The target is an HTH cro/C1-type domain-containing protein, or possibly one domain of it.

Target sequence: MTKEERDQQIADLYVDGKSASALARDFALSVPSIRAIIAAKGVKASQRKKVENAEHPGQPVRRTLGRTHERLGETLAFSRAIELKHTRKEASERLGWTVHKVAAVETGRYEVTLTDLMDLSGYTKKHVGELIRL

Starting minibinder sequence: SKEERERELIKEYIAILKGALQAVKAGADYKKIMRNVFEVFGELEPYAPPILPEFFAKVREFSKELSELDPNRQRAIEMLETLISILQNLL

Folding the sequences together gives this model.
Amino acid sequence: MTKEERDQQIADLYVDGKSASALARDFALSVPSIRAIIAAKGVKASQRKKVENAEHPGQPVRRTLGRTHERLGETLAFSRAIELKHTRKEASERLGWTVHKVAAVETGRYEVTLTDLMDLSGYTKKHVGELIRL
Amino acid sequence: SKEERERELIKEYIAILKGALQAVKAGADYKKIMRNVFEVFGELEPYAPPILPEFFAKVREFSKELSELDPNRQRAIEMLETLISILQNLL
């Protein structure tokens, strides 16, 4: 594979939603090198497809991290809506979050911090181990 | 936009139902869970966008089945999976 063919492939995969970090690993290049290649091809971050999860091949650990966030969000949505009977707005007020953050956490799109987990534990009355089990 | 807001609502309902499904599969009191789920969605129906008539029709059908036929845990799992599938097909 020529350098030009490699660089074009990198740009195409970036547009398709692969991260610069993943491309660095796949092509054995530094992240700055990947970003330079992407910039040289004129690709902007706004041109990228939104990658929903499930970009694999063979990334069970990444799916587990994604599935862990999905499961946390599903647990929050159930506890909030069914057990506590709160709207997302009511939950946001009690958690001290925006409604957008509540929505993002419930749909597994938000990278929660340890502080967020402790706030969720207090809100749901569930132990942290129950929130992130499995 | 209205379409984006409706899609977010569908995603919210899916998250709630998947959370209920996790609890039912884990051995929680499934009759209480299903009763509460149908109560909550019954209260939401008058305010939901009109794109969800199949979903709410099924909620009403399953709520009636819960009260009249006393379904077992496996049937409750099937009810939740059916409701989730209806919503997923709208995305």
């Amino acid at each position: 594979m020529t350098k030009e063919e490699r660089d074009q492939q990198i740009a195409d995969l970036y547009v398709d939603g692969k991260s610069a970090s993943a491309l660095a690993r796949d092509f054995a290049l530094s992240v700055p090198s990947i970003r330079a290649i992407i910039a040289a091809k004129g690709v902007k971050a706004s041109q990228r497809k939104k990658v929903e999860n499930a970009e694999h091949p063979g990334q069970p650990v990444r799916r587990t991290l994604g599935r862990t966030h999905e499961r946390l969000g599903e647990t929050l949505a159930f506890s909030r809506a069914i057990e506590l009977k709160h709207t997302r707005k009511e939950a946001s007020e009690r958690l001290g979050w925006t409604v957008h953050k509540v929505a993002a956490v419930e749909t597994g799109r938000y990278e929660v911090t340890l502080t967020d987990l402790m706030d969720l534990s207090g809100y749901t009355k569930k132990h942290v181990g129950e929130l992130i089990r499995l | 936009s209205k379409e984006e807001r409706e899609r977010e609502l569908i995603k919210e309902y899916i998250a709630i139902l998947k959370g209920a499904l996790q609890a039912v599969k884990a051995g929680a009191d499934y009759k209480k869970i299903m009763r509460n789920v149908f109560e909550v969605f019954g209260e939401l129906e008058p305010y939901a966008p009109p794109i969800l008539p199949e979903f709410f029709a099924k909620v009403r059908e399953f709520s009636k089945e819960l009260s009249e036929l006393d379904p077992n845990r496996q049937r409750a799992i099937e009810m939740l999976e059916t409701l989730i599938s209806i919503l997923q097909n709208l995305l």

All structures and outcomes below were computed by a structure prediction model, and none has been tested experimentally.

## Round 1: positions 66 and 70

The binder edits L66->F and D70->N ranked worse than the starting design, which remained the reference (the best design so far, and the basis of each new round). Neither position, one in helix 3 and one in a loop, had a consistent contact with the target before or after. The contacts therefore did not explain the loss, which may have arisen within the binder's own fold.

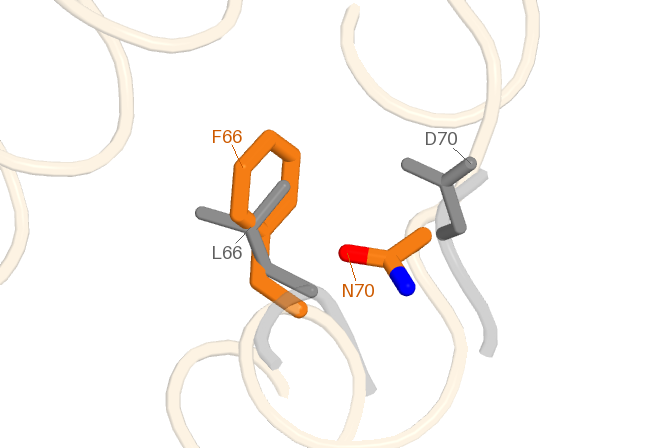
L66->F and D70->N, with old side chains gray and new ones orange; target residues, blue in these close-ups, are too distant to appear here. In every panel, a dashed line is a polar contact in that particular model; a bond that most other predictions lack is treated as absent in the text.

## Round 2: positions 18, 22 and 39

K18->E, Q22->S and E39->I were computed to be highly unfavorable and were dropped. In helix 1 of the reference, K18 lay against the target's E74, while Q22 hydrogen-bonded to E74 and rested on the target's R71. In helix 2, E39 formed a salt bridge with the target's K85. The variant could not be placed reliably. Putting an acid beside E74 and shortening its hydrogen-bond partner may both have hurt.

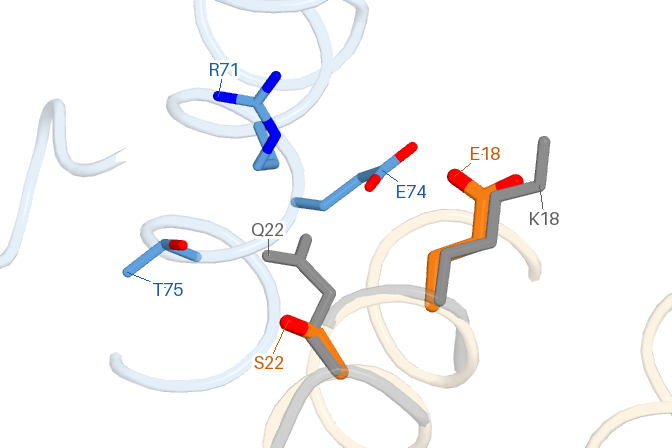
Q22->S and K18->E overlaid on the reference, with target residues R71, E74 and T75.

## Round 3: positions 12 and 16

With E12->S and I16->L, the design was expected to be a much weaker binder and was set aside. E12 in helix 1 had formed salt bridges with the target's R80 and R88, despite the nearby acidic E106. I16, a turn along, had nestled against the target's A77, A81 and I82. No trustworthy binding arrangement emerged. Serine cannot replace the charge, and leucine branches differently from isoleucine, so either could have been responsible.

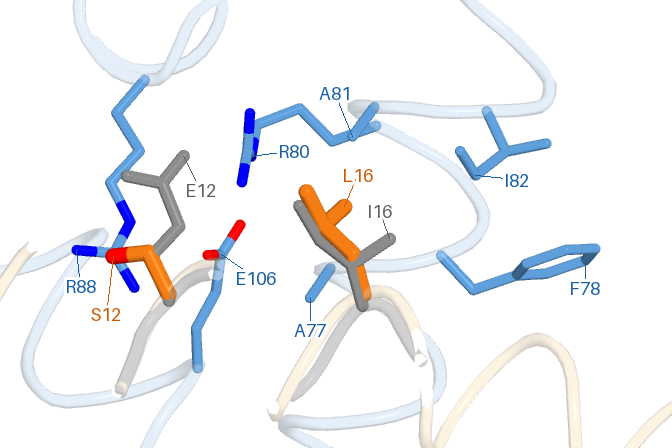
I16->L and E12->S overlaid on the reference, with target residues including A77, R80, A81, I82 and R88.

## Round 4: positions 18, 33 and 40

The calculation strongly disfavored K18->Q, I33->E and V40->I, and none was kept. K18 had sat against the target's E74, and the helix 2 residues I33 and V40 had covered the target's F78 and I82, respectively. The variant's placement was uncertain. A charged glutamate against the nonpolar ring of F78 was the most plausible culprit, though it was not tested alone.

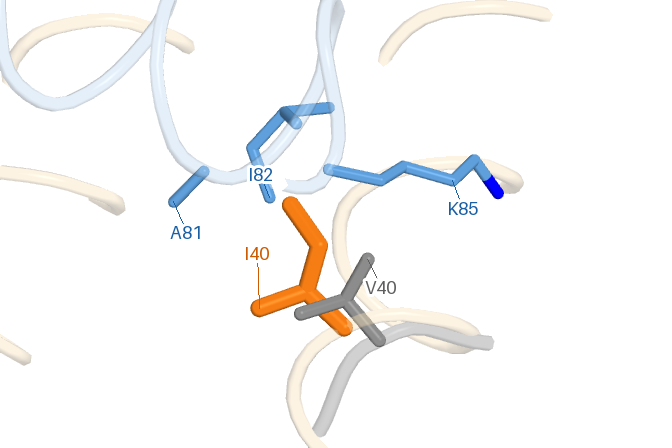
V40->I overlaid on the reference, with target residues A81, I82 and K85.

## Round 5: positions 8 and 37

E8->K and V37->I ranked far worse, leaving the reference unchanged. E8 in helix 1 had formed a salt bridge with the target's R109, whereas lysine found no lasting partner. In helix 2, isoleucine kept valine's contact with the target's I82. The binder moved, and E39 lost its salt bridge to the target's K85. Repulsion between the new lysine and nearby target arginines may have contributed.

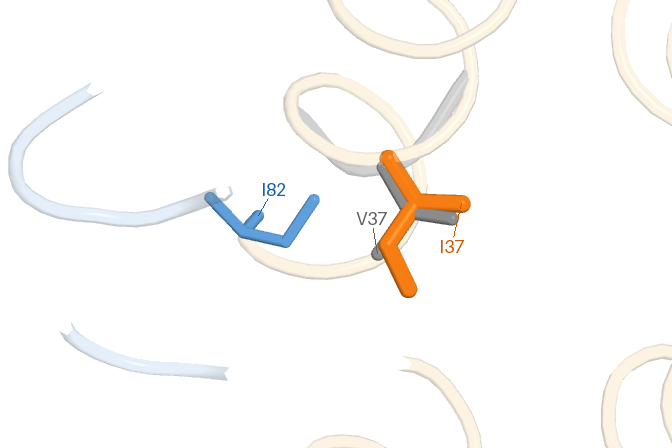
V37->I beside the target's I82.

## Round 6: positions 16 and 36

I16->Y and N36->A were predicted to be severely damaging and were discarded. I16 had fitted against the target's A77, A81 and I82, while N36 in helix 2 only grazed I82. The model found no convincing complex. Tyrosine was the likelier cause, since its large ring and polar hydroxyl would be hard to accommodate in a close nonpolar fit.

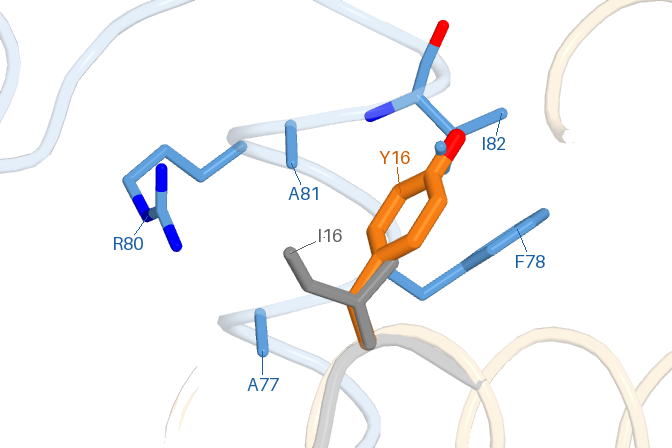
I16->Y overlaid on the reference, with target residues A77, F78, R80, A81 and I82.

## Round 7: positions 22, 37 and 76

Q22->R, V37->I and A76->V left the ranking about level, so the reference stood. Like glutamine, R22 lay along the target's R71. It also hydrogen-bonded to that residue's backbone and formed a salt bridge with the target's E74. The binder resettled with I37 still on the target's I82, and position 76 in helix 4 stayed off the interface. The added polar contacts brought no net gain, but the result suggested that E8->K had been the main problem in round 5.

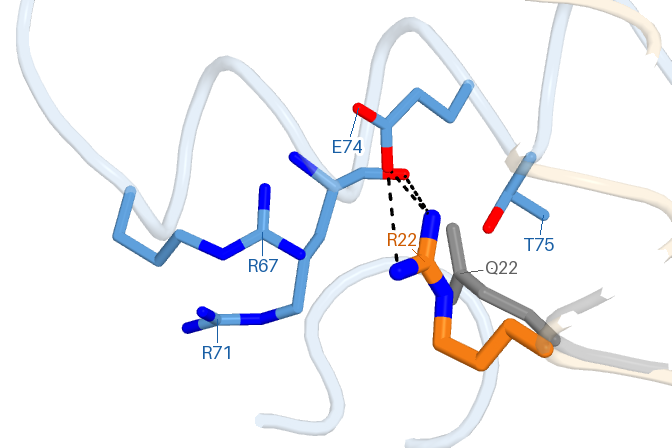
Q22->R with target residues R67, R71, E74 and T75.

## Round 8: positions 22 and 37

The calculation favored Q22->N and V37->T, and this design became the reference. The shorter asparagine retained glutamine's contact with the target's R71 and its hydrogen bond to the target's E74. Threonine, shaped like valine but bearing a hydroxyl, stayed against the target's I82. As the binder repositioned, A23 drew back from the target's F78. No new contact accounted for the gain, and neither edit could be credited alone.

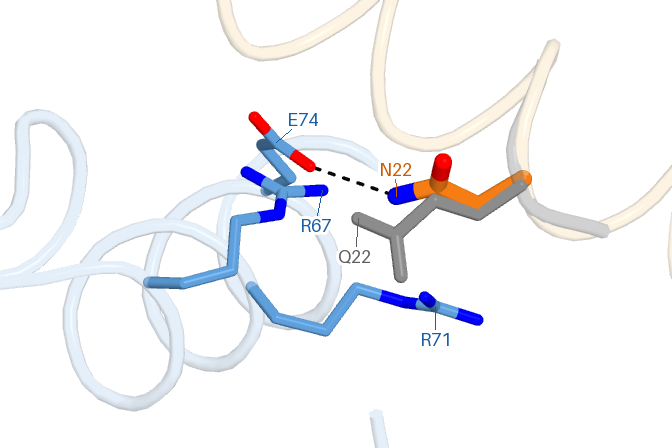
Q22->N with target residues R67, R71 and E74.

## Round 9: positions 36, 43 and 44

N36->D, E43->K and L44->K, all in helix 2, were predicted to be advantageous and were carried into a new reference. D36 only brushed the target's I82, as asparagine had, and positions 43 and 44 had no regular target partner in either design. The binder shifted and gave up the salt bridge from E39 to the target's K85, which thus appeared dispensable. The contacts left the improvement unexplained.

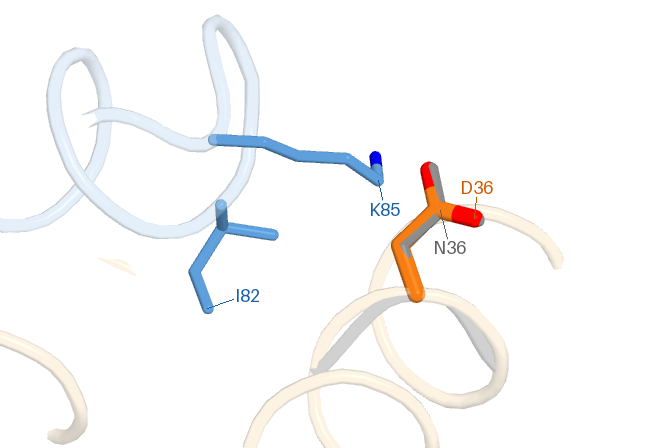
N36->D with target residues I82 and K85.

## Round 10: positions 18 and 23

K18->R and A23->G in helix 1 were computed to be roughly neutral and were not adopted. Arginine kept lysine's contact with the target's E74 and added a salt bridge to it, but also approached the like-charged R67 of the target. Glycine lost alanine's faint contact with the target's F78, and a change in seating took T37 off the target's I82. These gains and losses may have cancelled.

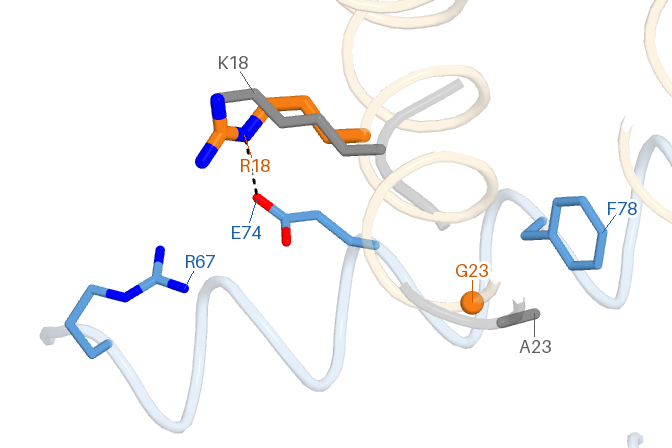
K18->R and A23->G with target residues R67, E74 and F78.

## Round 11: positions 16, 19 and 40

I16->D, G19->W and V40->W ranked far below the reference and went no further. I16 and V40 had made nonpolar contacts around the target's I82, and G19 in helix 1 had lightly touched the target's E74 and F78. The variant had no dependable position on the target. Each edit was a plausible cause: aspartate brought charge to a hydrophobic patch, and the tryptophans brought bulk where the helices ran close.

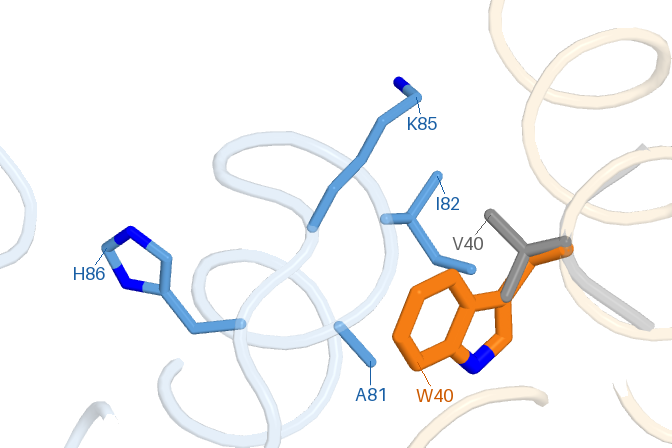
V40->W overlaid on the reference, with target residues A81, I82, K85 and H86.

## Round 12: positions 1, 7 and 20

S1->W, R7->K and A20->P were expected to give a much weaker binder and were rejected. Positions 1 and 7 did not engage the target in either design. Proline still met the target's F78, as alanine had, but the binder moved: I16 left the target's A77, and the binder's S85 gained a hydrogen bond to the backbone of the target's A45. Proline lacks the amide hydrogen that a helix needs, so it probably distorted helix 1 at the center of the interface.

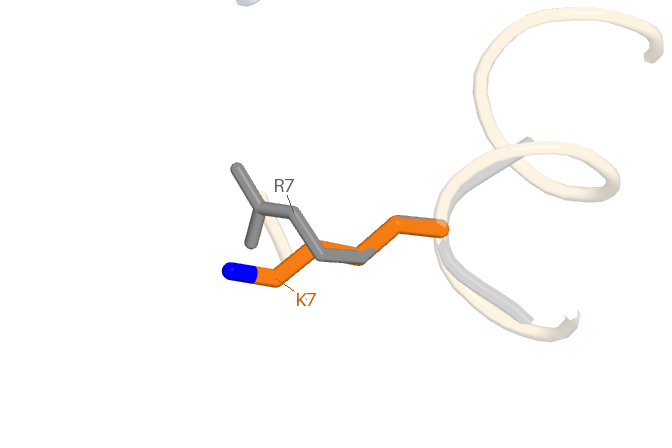
R7->K, with no target residue near enough to be drawn.

## Round 13: positions 18, 23 and 40

K18->Y, A23->S and V40->A were computed to be unfavorable, and the reference was retained. Tyrosine took over lysine's place against the target's E74, without the complementary charge, and serine skimmed the target's F78 much as alanine had. A40 scarcely reached the target's I82, and T37 also lost contact with it as the binder moved. The binder's N89 gained hydrogen bonds to the target's Y14 and A45, but these may not have offset the thinner cover over I82.

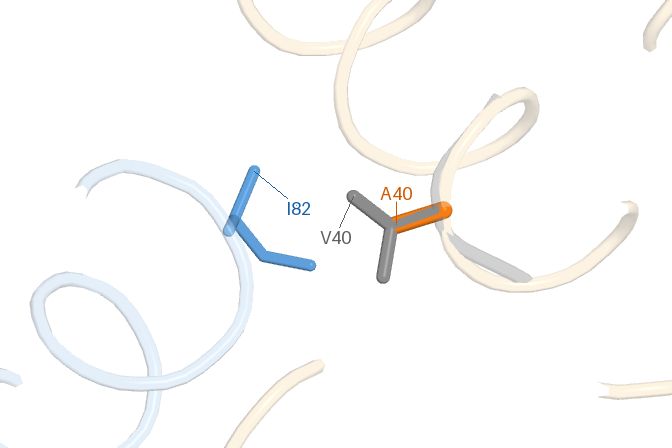
V40->A beside the target's I82.

## Round 14: positions 8, 11 and 33

E8->Q, K11->E and I33->L were predicted to be tolerated, with no real gain, and were not kept. In this reference E8 only grazed the target's R88 and A103, and glutamine still grazed R88. With the binder reseated, E11 in helix 1 traded lysine's marginal contact with the target's T107 for a salt bridge to the target's R62. Leucine preserved the contact with the target's F78, suggesting that position 33 needed nonpolar bulk more than an exact shape.

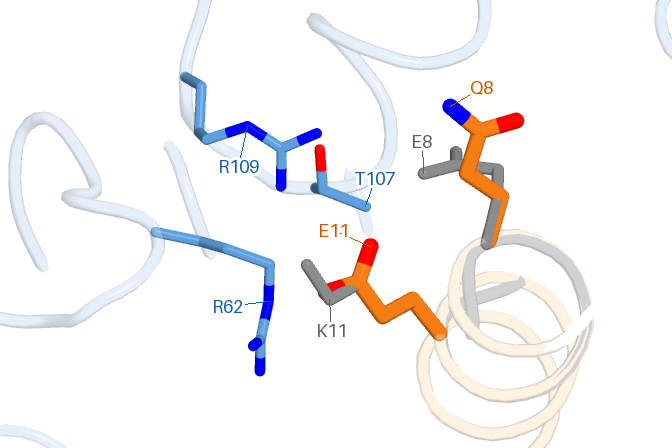
K11->E and E8->Q with target residues R62, T107 and R109.

## Round 15: positions 1, 5 and 19

S1->I, R5->L and G19->L were heavily disfavored by the calculation and were dropped. S1 and R5, near the binder's N-terminus, had made no persistent target contact, while G19 lay just off the target's E74 and F78. The model could not settle on a bound arrangement. As with tryptophan in round 11, a side chain at position 19 may have blocked the close approach that glycine allowed.

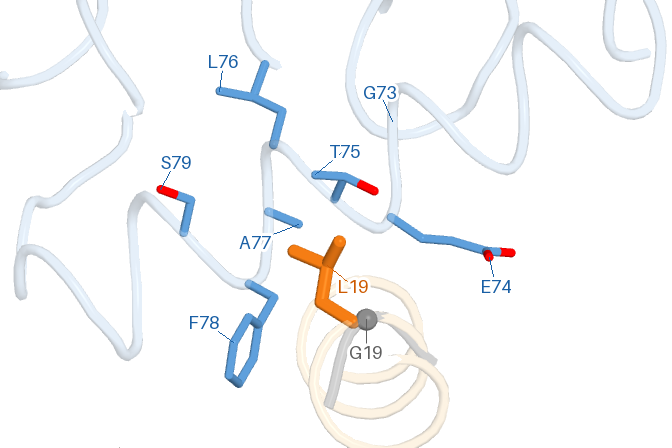
G19->L overlaid on the reference, with target residues including E74, A77 and F78.

## Round 16: positions 4 and 36

E4->W and D36->E ranked about the same as the reference, which stayed in place. E4, early in helix 1, had just reached the target's L13, and tryptophan found no stable contact after the binder shifted. E36 remained at the fringe of the target's I82, like aspartate. Both positions seemed too peripheral for these changes to matter much.

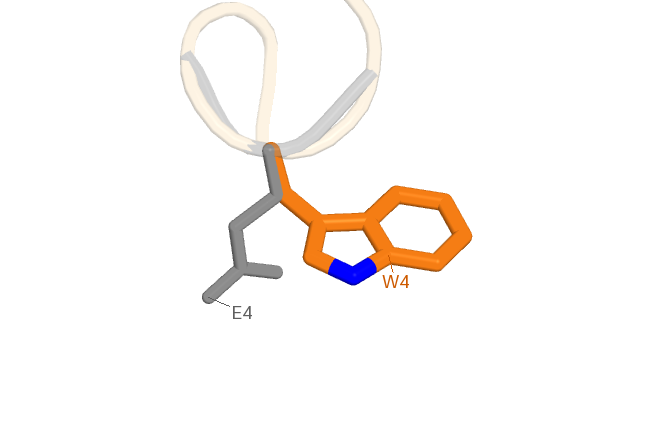
E4->W, with no target residue within drawing range.

## Round 17: positions 7 and 91

The calculation was largely indifferent to R7->G and L91->M, so neither was carried forward. Position 7 in helix 1 stayed clear of the target, and methionine at the C-terminus lost leucine's slight contact with the target's H56. A change in seating restored the salt bridge from E8 to the target's R109 without lifting the ranking.

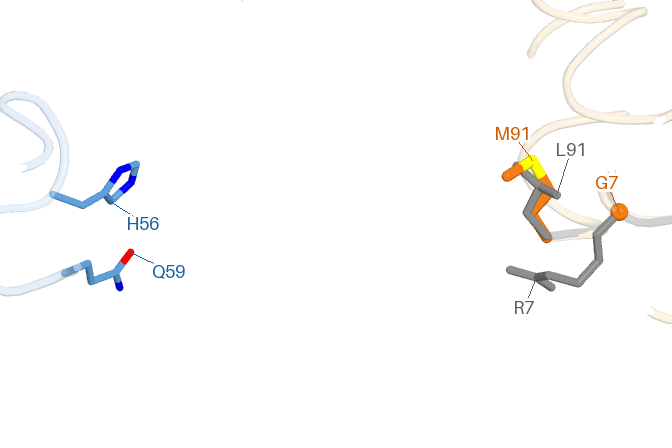
L91->M and R7->G with target residues H56 and Q59.

## Round 18: positions 5, 11 and 37

R5->E, K11->L and T37->I were predicted to make little difference, and the reference held. Position 5 remained out of contact, L11 brushed the target's T107 as lysine had, and isoleucine replaced threonine against the target's I82. The binder shifted, gaining salt bridges from E8 to the target's R109 and from D36 to the target's K85. These brought no net benefit, perhaps because ion pairs exposed to water contribute little.

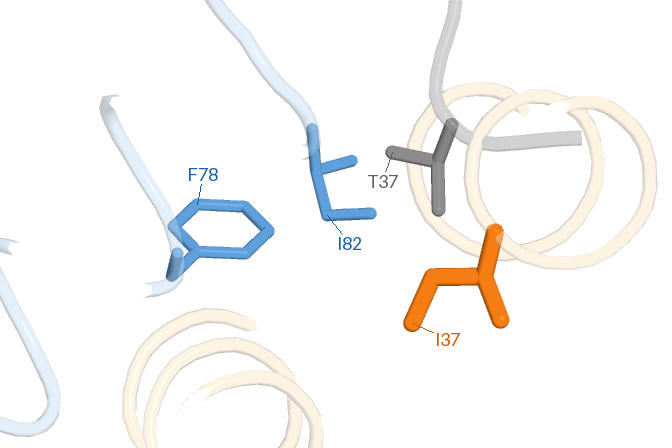
T37->I with target residues F78 and I82.

## The resulting design

The best design was the reference from round 9, carrying Q22->N, V37->T, N36->D, E43->K and L44->K. It ranked far better than the start, and its interface was predicted with confidence.

Final sequence: SKEERERELIKEYIAILKGALNAVKAGADYKKIMRDTFEVFGKKEPYAPPILPEFFAKVREFSKELSELDPNRQRAIEMLETLISILQNLL

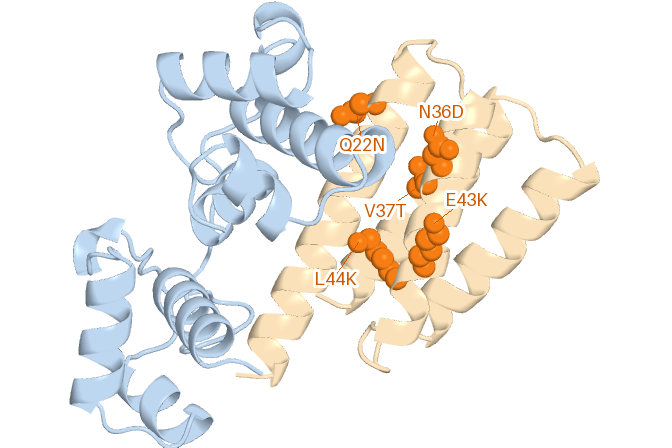
The whole complex, with the target pale blue, the binder pale orange and the side chains that differ from the start as orange spheres.

## What the predictions favor

The predictions favored helices 1 and 2 fitted closely over the target's nonpolar A77, F78, A81 and I82. On the binder, that meant isoleucine at 16, glycine at 19, alanine at 20, isoleucine or leucine at 33, and valine at 40. Position 37 accepted the beta-branched valine, threonine and isoleucine.

Around this patch, the favored design paired the binder's E12 with the target's R80 and R88. It faced the target's E74 with a basic residue at 18 (lysine, with arginine tolerated) and a hydrogen-bond donor at 22 (asparagine in the best design). Additional peripheral salt bridges did not reliably improve the ranking.

Since edits always came in groups, the cautions are inferences. The predictions argued against replacing I16 or E12, adding bulk at 19, putting proline at 20 or charge at 33, placing an acid at 18 or lysine at 8, and making V40 much larger or smaller.